The binder, a nanobody, covered a largely helical face of a phage tail assembly protein from Bacillaceae. Acidic and hydrophobic side chains shared this surface, which took in an adjoining loop and the end of the chain.

Target sequence: MTQLEKTTNNTASTTTESNEKGIVKFNKPFSFDGETFTQVDVSGVENLTGQDLDDAENMLLRVNKPSMVPEMSMTYLFFLASKATGKPQEFFFQLPAKDSLKVKRTVTSFLNAAE

Starting nanobody: QVQLVESGGGLVQAGGSLRLSCAVSGRGFRIIVAGWFRQAPGKEREFVAGITWRGGSTYVADSAKGRFTISRDNAKNSVYLQMDSLKPEDTALYYCAALIIVRDDETGESEVDDYWGQGTQVTVSS

Predicted structure:
């Protein structure tokens, strides 16, 4: 069970150690597509395959957007986050800037383990 | 620090050829994708060609298909643009660009960012 859904329990409860490094908690509740979120778990990036990485690289070059407002780094990293969470890429692009940057850093932290 | 240095630009007659080179230098980095963009005076910068680093897949803009070939040399961290059958419309400042993951040796943290060269001028006379 992913920890991407809104938590409603304010009492102390057992947390799973395996998901805490990939959990991005938002500063304020975030509404997307009629649903409200307080966090997103991007730890699934660690389990992406070489095919997923190839898909992300090819996606970047196929969009061919030299005048894009978002940086190539965010486009690449949010594609990986989208693959890992099942949320559309737009979810990540619509986050407030502070939370968006948290996602970027957290996704990136899983990539440098490849060596 | 990671740096991109272009070379190979110059003045050439229409129908001629040029080969652009881009060397990525630095420490603790890995290229994700790399490519070439160009900007003519008064125009927006446009994509010319790109290559994926893992798979080596290439993408070339319609205006350059059949005339330009992009390639890479993994051992030299270098990207090349072979430009054949050049036209006056190809006159522009050509930029190498890459998406690169870099590890900071001091902190151990990594960042993924866009890197751009200074540009090399290509001028095609009629």
């Amino acid at each position: 069970m992913t920890q991407l859904e809104k938590t409603t329990n304010n009492t102390a409860s057992t947390t799973t150690e395996s998901n805490e490094k990939g959990i991005v908690k938002f500063n304020k509740p975030f509404s997307f597509d009629g649903e409200t979120f307080t966090q997103v778990d991007v730890s699934g990036v660690e389990n992406l395959t070489g095919q997923d990485l190839d898909d992300a690289e090819n996606m970047l070059l196929r969009v061919n957007k030299p005048s894009m407002v978002p940086e190539m780094s965010m486009t690449y990293l949010f594609f990986l986050a989208s693959k890992a969470t099942g949320k559309p890429q737009e979810f990540f692009f619509q986050l407030p800037a502070k939370d968006s940057l948290k996602v970027k850093r957290t996704v990136t932290s899983f990539l440098n383990a490849a060596e | 620090q990671v740096q991109l240095v272009e070379s190979g630009g110059g003045l050439v007659q229409a129908g001629g050829s040029l080969r652009l080179s881009c060397a990525v230098s630095g420490r603790g980095f890995r290229i994700i994708v790399a490519g070439w963009f160009r900007q003519a005076p008064g125009k927006e910068r446009e994509f010319v060609a790109g290559i994926t680093w893992r798979g080596g897949s290439t993408y070339v803009a319609d205006s350059a298909k059949g005339r330009f070939t992009i390639s890479r040399d993994n051992a030299k961290n270098s990207v090349y643009l072979q430009m054949d059958s050049l036209k006056p419309e190809d006159t522009a400042l050509y930029y190498c660009a890459a998406l690169i993951i870099v590890r900071d040796d001091e902190t151990g943290e990594s960042e993924v960012d866009d890197y751009w060269g200074q540009g090399t001028q290509v001028t095609v006379s009629s």

Residues are numbered sequentially along each chain, not by an antibody scheme. All structures and binding outcomes here were computational estimates, and none was measured. Every swap was made in the binder, and each trial was compared with the parent, the best design up to that point.

## Trial 1: D113E

D113E, in CDR3, left predicted binding about the same. The aspartate had formed a salt bridge with target K104 while lying near the like-charged target E71. The longer glutamate kept the bridge without that close approach, and binder V112 and W116 picked up contacts with target T108 and V69, respectively. The tidier charge arrangement brought no evident benefit, and the parent stayed.

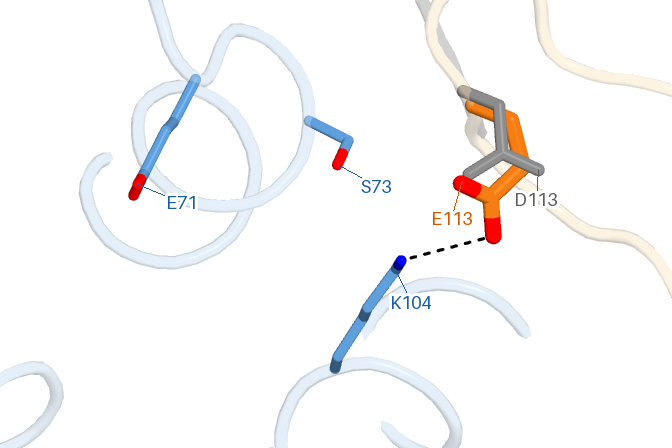
D113E is shown near target E71, S73 and K104, with the old side chain gray, the new one orange and the target's residues blue. Dashes in these pictures mark polar contacts in a single prediction; only those that persist from model to model count as bonds in the text.

## Trial 2: G55L

With G55L in CDR2, the design was expected to bind much like the parent. Glycine had only grazed target D54, whereas leucine rested against it, as did the neighboring binder R54. A hydrocarbon side chain offers little to a carboxylate, which may explain why the added contact made no difference. The swap was not kept.

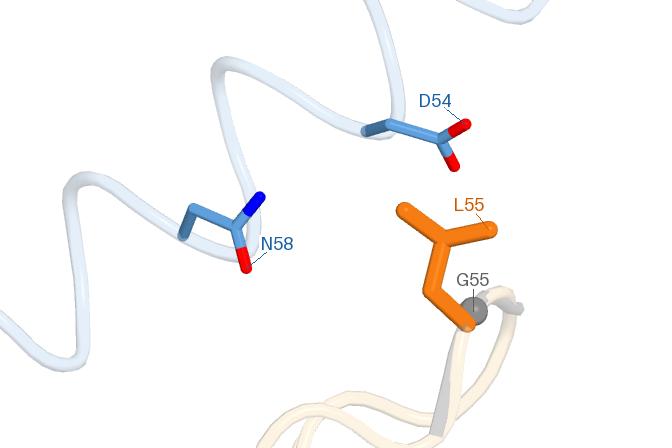
G55L is shown with target D54 and N58.

## Trial 3: L99N

The CDR3 swap L99N gave a large predicted loss. Leucine had nestled against target M72, S73 and Y76, and with asparagine the binder could no longer be placed reliably on the target. The side chains are similar in size, but an amide is costly to bury without hydrogen-bond partners. The interface probably depended on a nonpolar group between the methionine and the tyrosine ring. Leucine was retained.

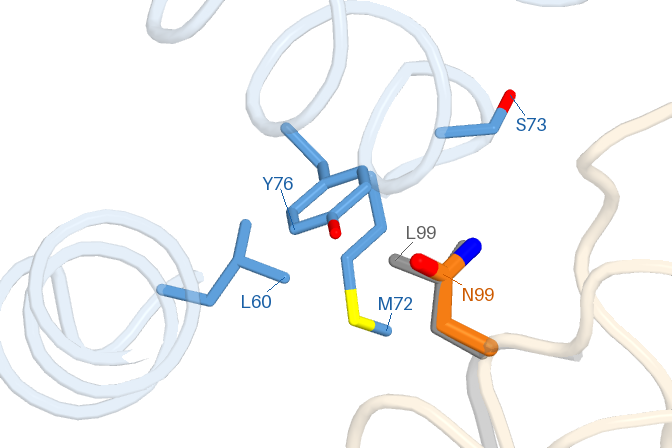
L99N is shown among target L60, M72, S73 and Y76.

## Trial 4: I32M

I32M, in CDR1, made no appreciable difference to predicted binding. Isoleucine had touched target E57 and Y76, and methionine held on to Y76 alone. Binder R54 lost its backbone hydrogen bond to target E57, while framework F47 gained contact with target L61. A flexible hydrophobic side chain seemed an adequate substitute, but the parent was unchanged.

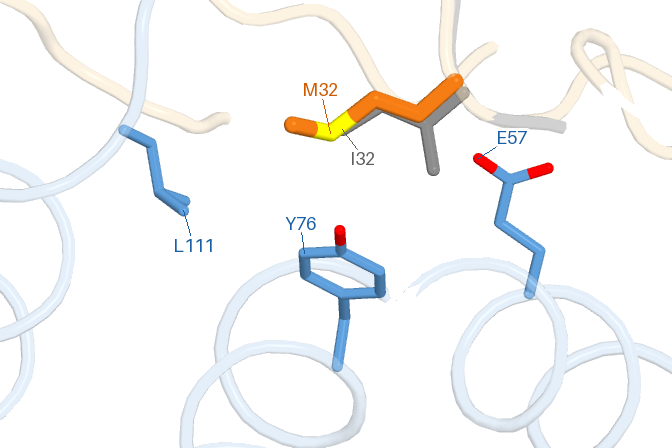
I32M is shown beside target E57, Y76 and L111.

## Trial 5: Y59G

After Y59G in CDR2, expected binding was essentially level with the parent. The tyrosine had leaned on target L61, which glycine scarcely reached. That a whole aromatic side chain could go at no clear cost suggested this contact was peripheral. With nothing gained, tyrosine stayed.

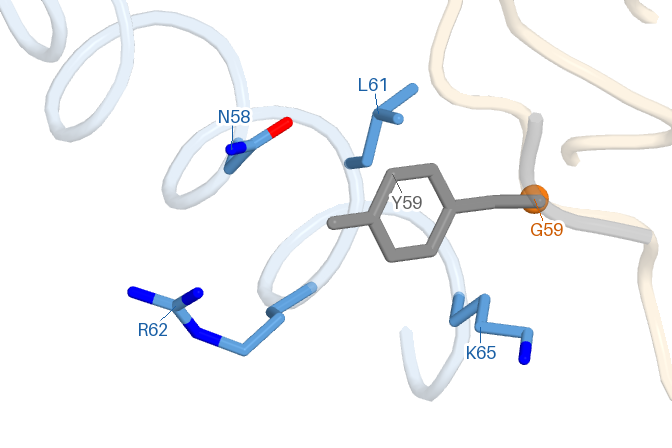
Y59G is shown with target N58, L61, R62 and K65.

## Trial 6: I32H

I32H, in CDR1, was expected to make a weaker binder. Histidine preserved the contacts with target E57 and Y76 and added a hydrogen bond to Y76, so the contacts alone did not explain the loss. Since methionine had been tolerated, one possibility was that a flat, polar ring suited this spot less well than a nonpolar chain. The swap was dropped.

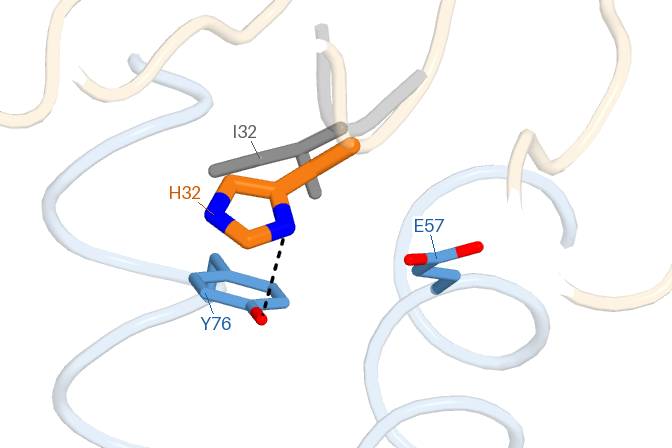
I32H is shown next to target E57 and Y76.

## Trial 7: L99F

A predicted loss followed L99F in CDR3. Phenylalanine met target M72, S73 and Y76, as leucine had, and extended to target L60. Unlike asparagine it still supported a defined complex, consistent with a need for hydrophobicity. Its rigid, bulkier ring may nevertheless have fitted less well than a branched aliphatic chain, despite reaching more of the target. The parent kept leucine.

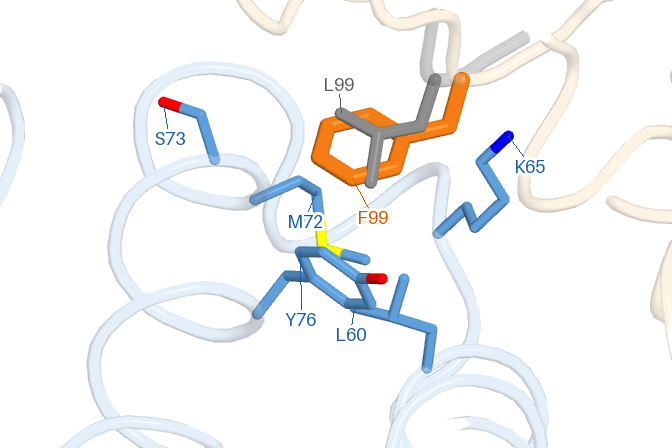
L99F is shown among target L60, K65, M72, S73 and Y76.

## Trial 8: L99K+E109S+S110N

The CDR3 combination L99K+E109S+S110N was expected to be a much weaker binder. No dependable arrangement of the complex emerged. In the parent, binder E109 had made no consistent contact and binder S110 had only brushed target T108, whereas L99 sat against target M72, S73 and Y76. Putting a charge into that largely nonpolar site was the likeliest cause, though the swaps were not tested separately. None was carried forward.

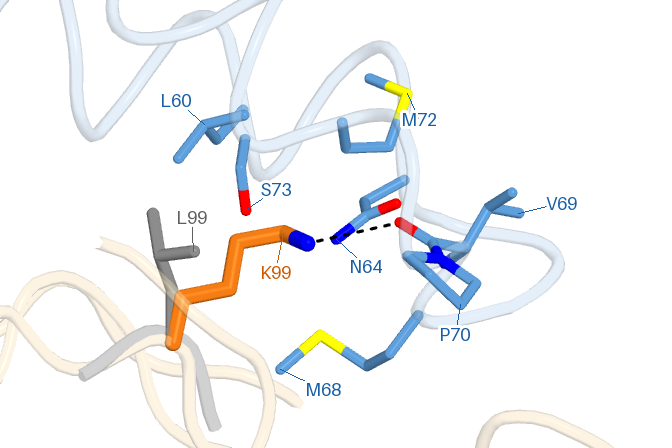
L99K is shown with nearby target residues, including L60, V69, M72 and S73.

## Trial 9: I32V

Predicted binding held steady with I32V in CDR1. Valine, a carbon shorter than isoleucine, still reached target E57 and Y76. Elsewhere, binder S110 formed a hydrogen bond to the backbone of target L111, and binder V112 met target T108. Position 32 thus appeared to accept nonpolar chains of several lengths more readily than histidine. Isoleucine remained in place.

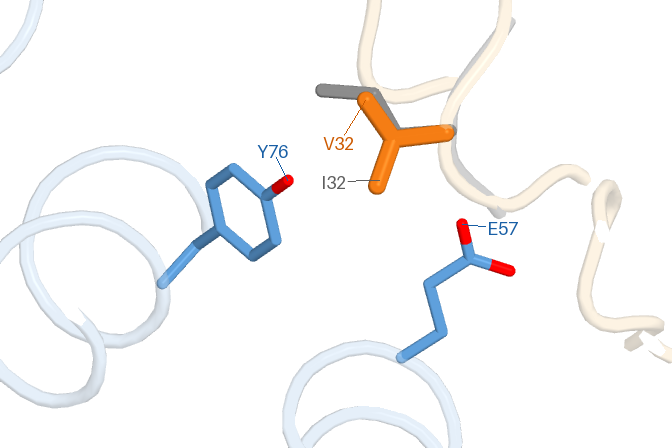
I32V is shown against target E57 and Y76.

## Trial 10: I51V

The CDR2 swap I51V brought neither a predicted gain nor a loss. Both isoleucine and valine made only glancing contact with target L61. A conservative change at a position so little involved would have had scant opportunity to affect the interface, and it was not adopted.

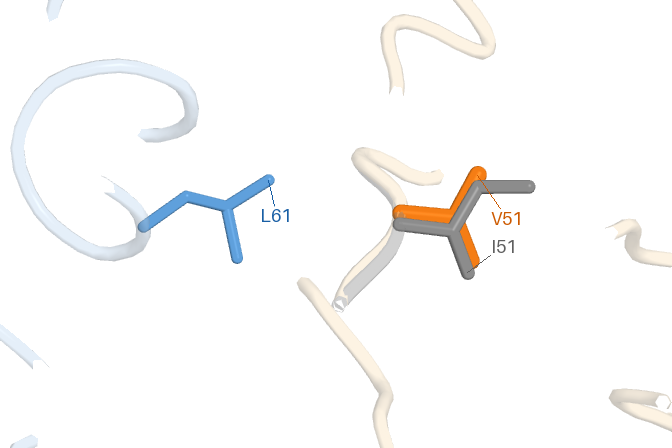
I51V is shown near target L61.

## Trial 11: L99Y

For L99Y, in CDR3, the predicted loss was large. Leucine's contacts with target M72, S73 and Y76 gave way to a complex with no trustworthy placement of the binder. Tyrosine differs from phenylalanine only by a hydroxyl, yet it fared worse, plausibly because it added polarity and length to a ring that already fitted poorly. Leucine again stayed.

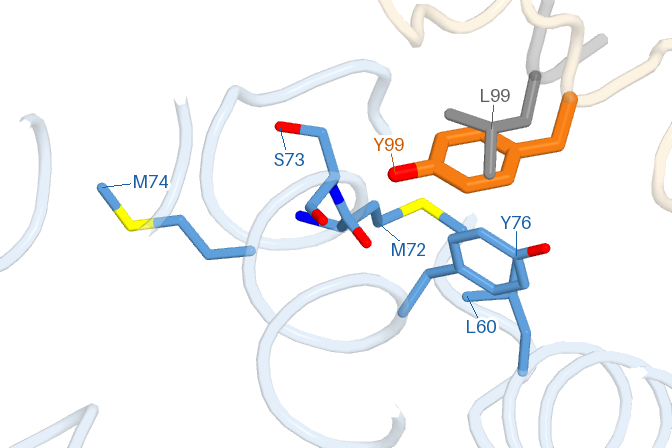
L99Y is shown among target L60, M72, S73, M74 and Y76.

## Trial 12: D114L

D114L, in CDR3, was expected to make a stronger binder. The aspartate had hydrogen-bonded to the backbone of target M72 and S73 and lain against M72. Leucine gave up those bonds, kept the M72 contact and reached target V69. Covering these hydrophobic side chains was probably worth more than hydrogen bonds that required a carboxylate to shed water. This design became the parent.

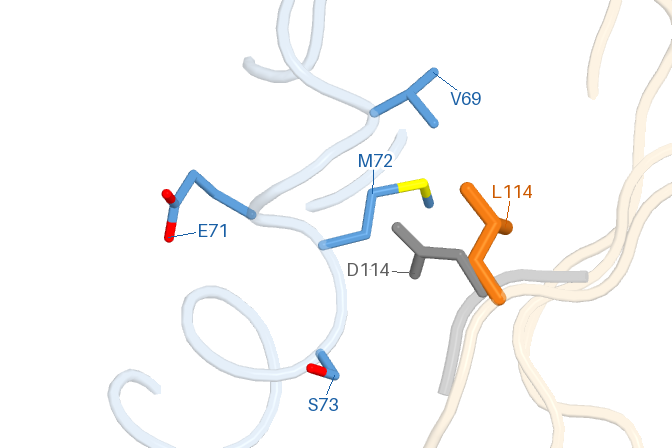
D114L is shown with target V69, E71, M72 and S73.

## Trial 13: S110K

On the parent carrying D114L, the CDR3 swap S110K produced a predicted gain. Serine had only skimmed target T108, L111 and A113. Lysine lay along target S109 and hydrogen-bonded to the backbone of S109 and L111, while binder T52 lost contact with target L61. Backbone carbonyls at the end of a helix often lack partners, and a long, positively charged donor is well suited to them, which could account for the result. S110K joined D114L in the parent.

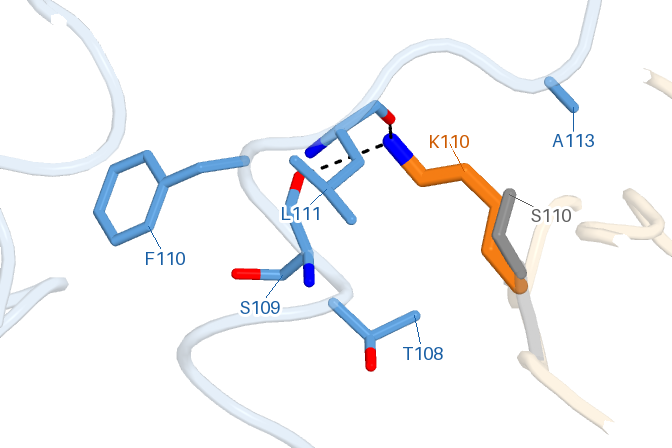
S110K is shown beside target T108, S109, F110, L111 and A113.

## Trial 14: R30S

R30S, in CDR1, had little effect on expected binding. Arginine had hydrogen-bonded to the backbone of target N112 and contacted target A113, including through a bond between their main chains. Serine bonded to the backbone of target A114 instead, and binder F29 gained a main-chain bond to the same residue. The target's tail seemed able to settle into either arrangement. The parent retained arginine.

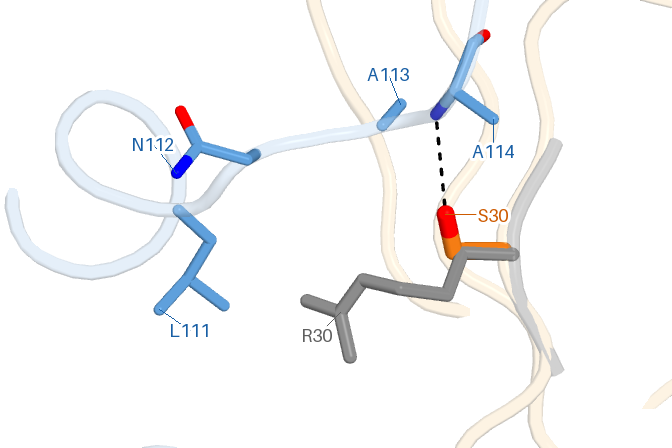
R30S is shown near target L111, N112, A113 and A114.

## Trial 15: I32M+V33S+R54K

Spanning CDR1 and CDR2, I32M+V33S+R54K led to a large predicted loss. The binder no longer took up a credible position. In the parent, I32 had touched target E57 and Y76, and V33 had covered target E57, L60 and L61. Binder R54 had lain against target G50, L53 and E57, with a salt bridge to target D54 and a backbone hydrogen bond to E57.

I32M alone had been neutral on the earlier parent, so suspicion fell on the other swaps. Serine would put a hydroxyl against the leucines, and lysine would keep the charge but lack arginine's broad hydrogen-bonding group. Their effects could not be separated, and the whole set was discarded.

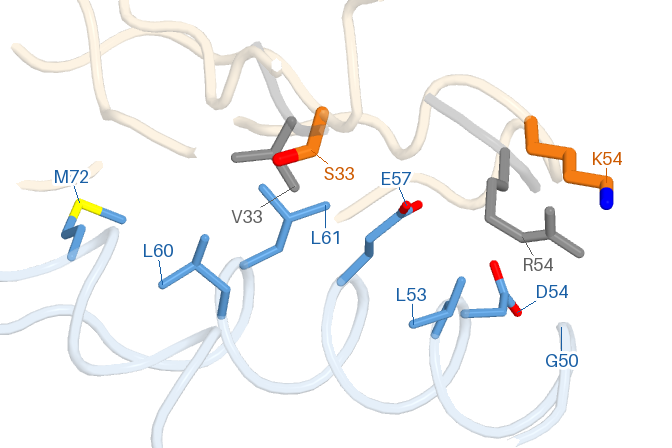
V33S+R54K is shown with target residues including L53, D54, E57, L60 and L61.

## Trial 16: Y59S

The design with Y59S in CDR2 was expected to bind about as well as the parent. In this parent, tyrosine had hydrogen-bonded to target N58 and R62 and rested against both, as well as L61. Serine kept only the L61 contact, which binder T52 regained and binder V33 lost. As with glycine, the ring appeared dispensable, even though it was now more engaged. The swap was not taken up.

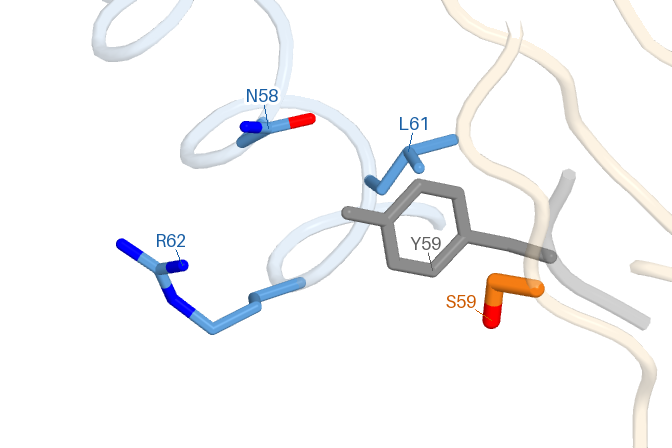
Y59S is shown alongside target N58, L61 and R62.

## Trial 17: V102G+E111D+D113G

V102G+E111D+D113G, all in CDR3, yielded a predicted gain. Binder position 102 just grazed target A113 before and after. Binder E111 had lightly touched target T108, and aspartate was similarly marginal to target K104 and T108. Binder D113, which in this parent lay near target E71 without its earlier salt bridge, became a glycine with no persistent contact.

The new packing appeared elsewhere. Framework F37 met target S67, and binder A97 and L114 reached target M68, while L114 left target M72 and binder K110 no longer lay along target S109. Removing a repulsive charge and loosening CDR3 may have let the binder settle onto the target's loop, but no single swap could be credited. All were kept.

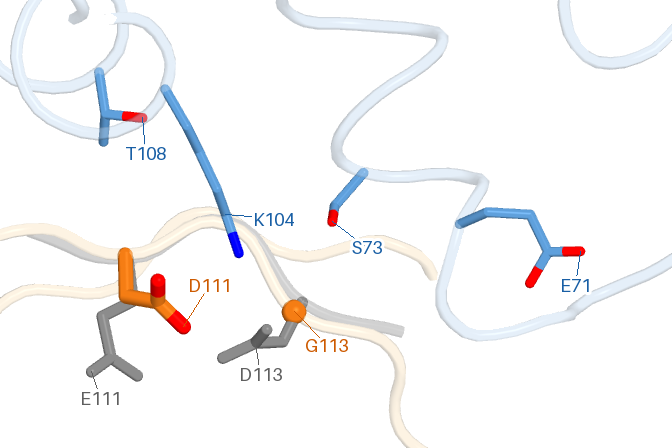
E111D+D113G is shown with target E71, S73, K104 and T108.

## The final design

The best design overall carried V102G+S110K+E111D+D113G+L114 in place of the starting residues, the leucine having come from D114L. It was expected to be a much stronger binder than the starting nanobody, and its interface was modelled with confidence.

Final nanobody: QVQLVESGGGLVQAGGSLRLSCAVSGRGFRIIVAGWFRQAPGKEREFVAGITWRGGSTYVADSAKGRFTISRDNAKNSVYLQMDSLKPEDTALYYCAALIIGRDDETGEKDVGLYWGQGTQVTVSS

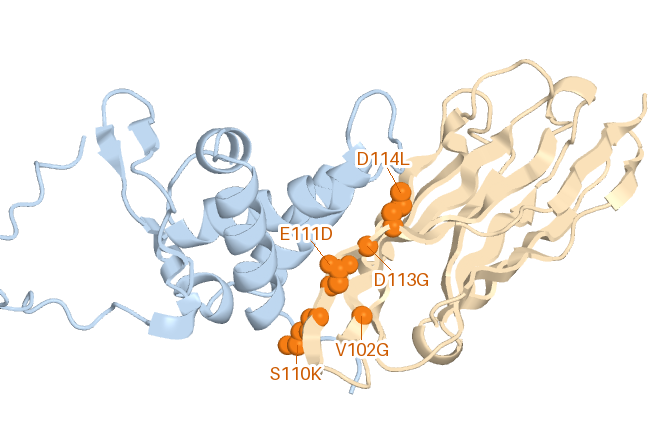
The whole final complex is shown with the target pale blue, the binder pale orange and the side chains that differ from the start as orange spheres.

## What this target wants

The predictions favored a hydrophobic center, with leucine at binder position 99 against target M72, S73 and Y76. Polar and aromatic replacements did worse there, as did a combination containing lysine. Binder position 32 suited isoleucine, valine or methionine beside target Y76, but not histidine. Binder V33 against target L60 and L61, and binder R54 paired with target D54, looked worth preserving, although they were only changed together.

Around this center, the predictions favored leucine over aspartate at binder position 114, facing a target loop whose M68 also met binder F37, A97 and W116 in the final model. They preferred lysine to serine at binder position 110, within reach of the backbone of target S109 and L111. Omitting the acid near target E71 may have helped, but only as part of a combination. Binder positions 30, 51, 55 and 59 tolerated the swaps tried. Extra contacts alone were a poor guide, and the clearest things to avoid were polarity and excess bulk in the hydrophobic center.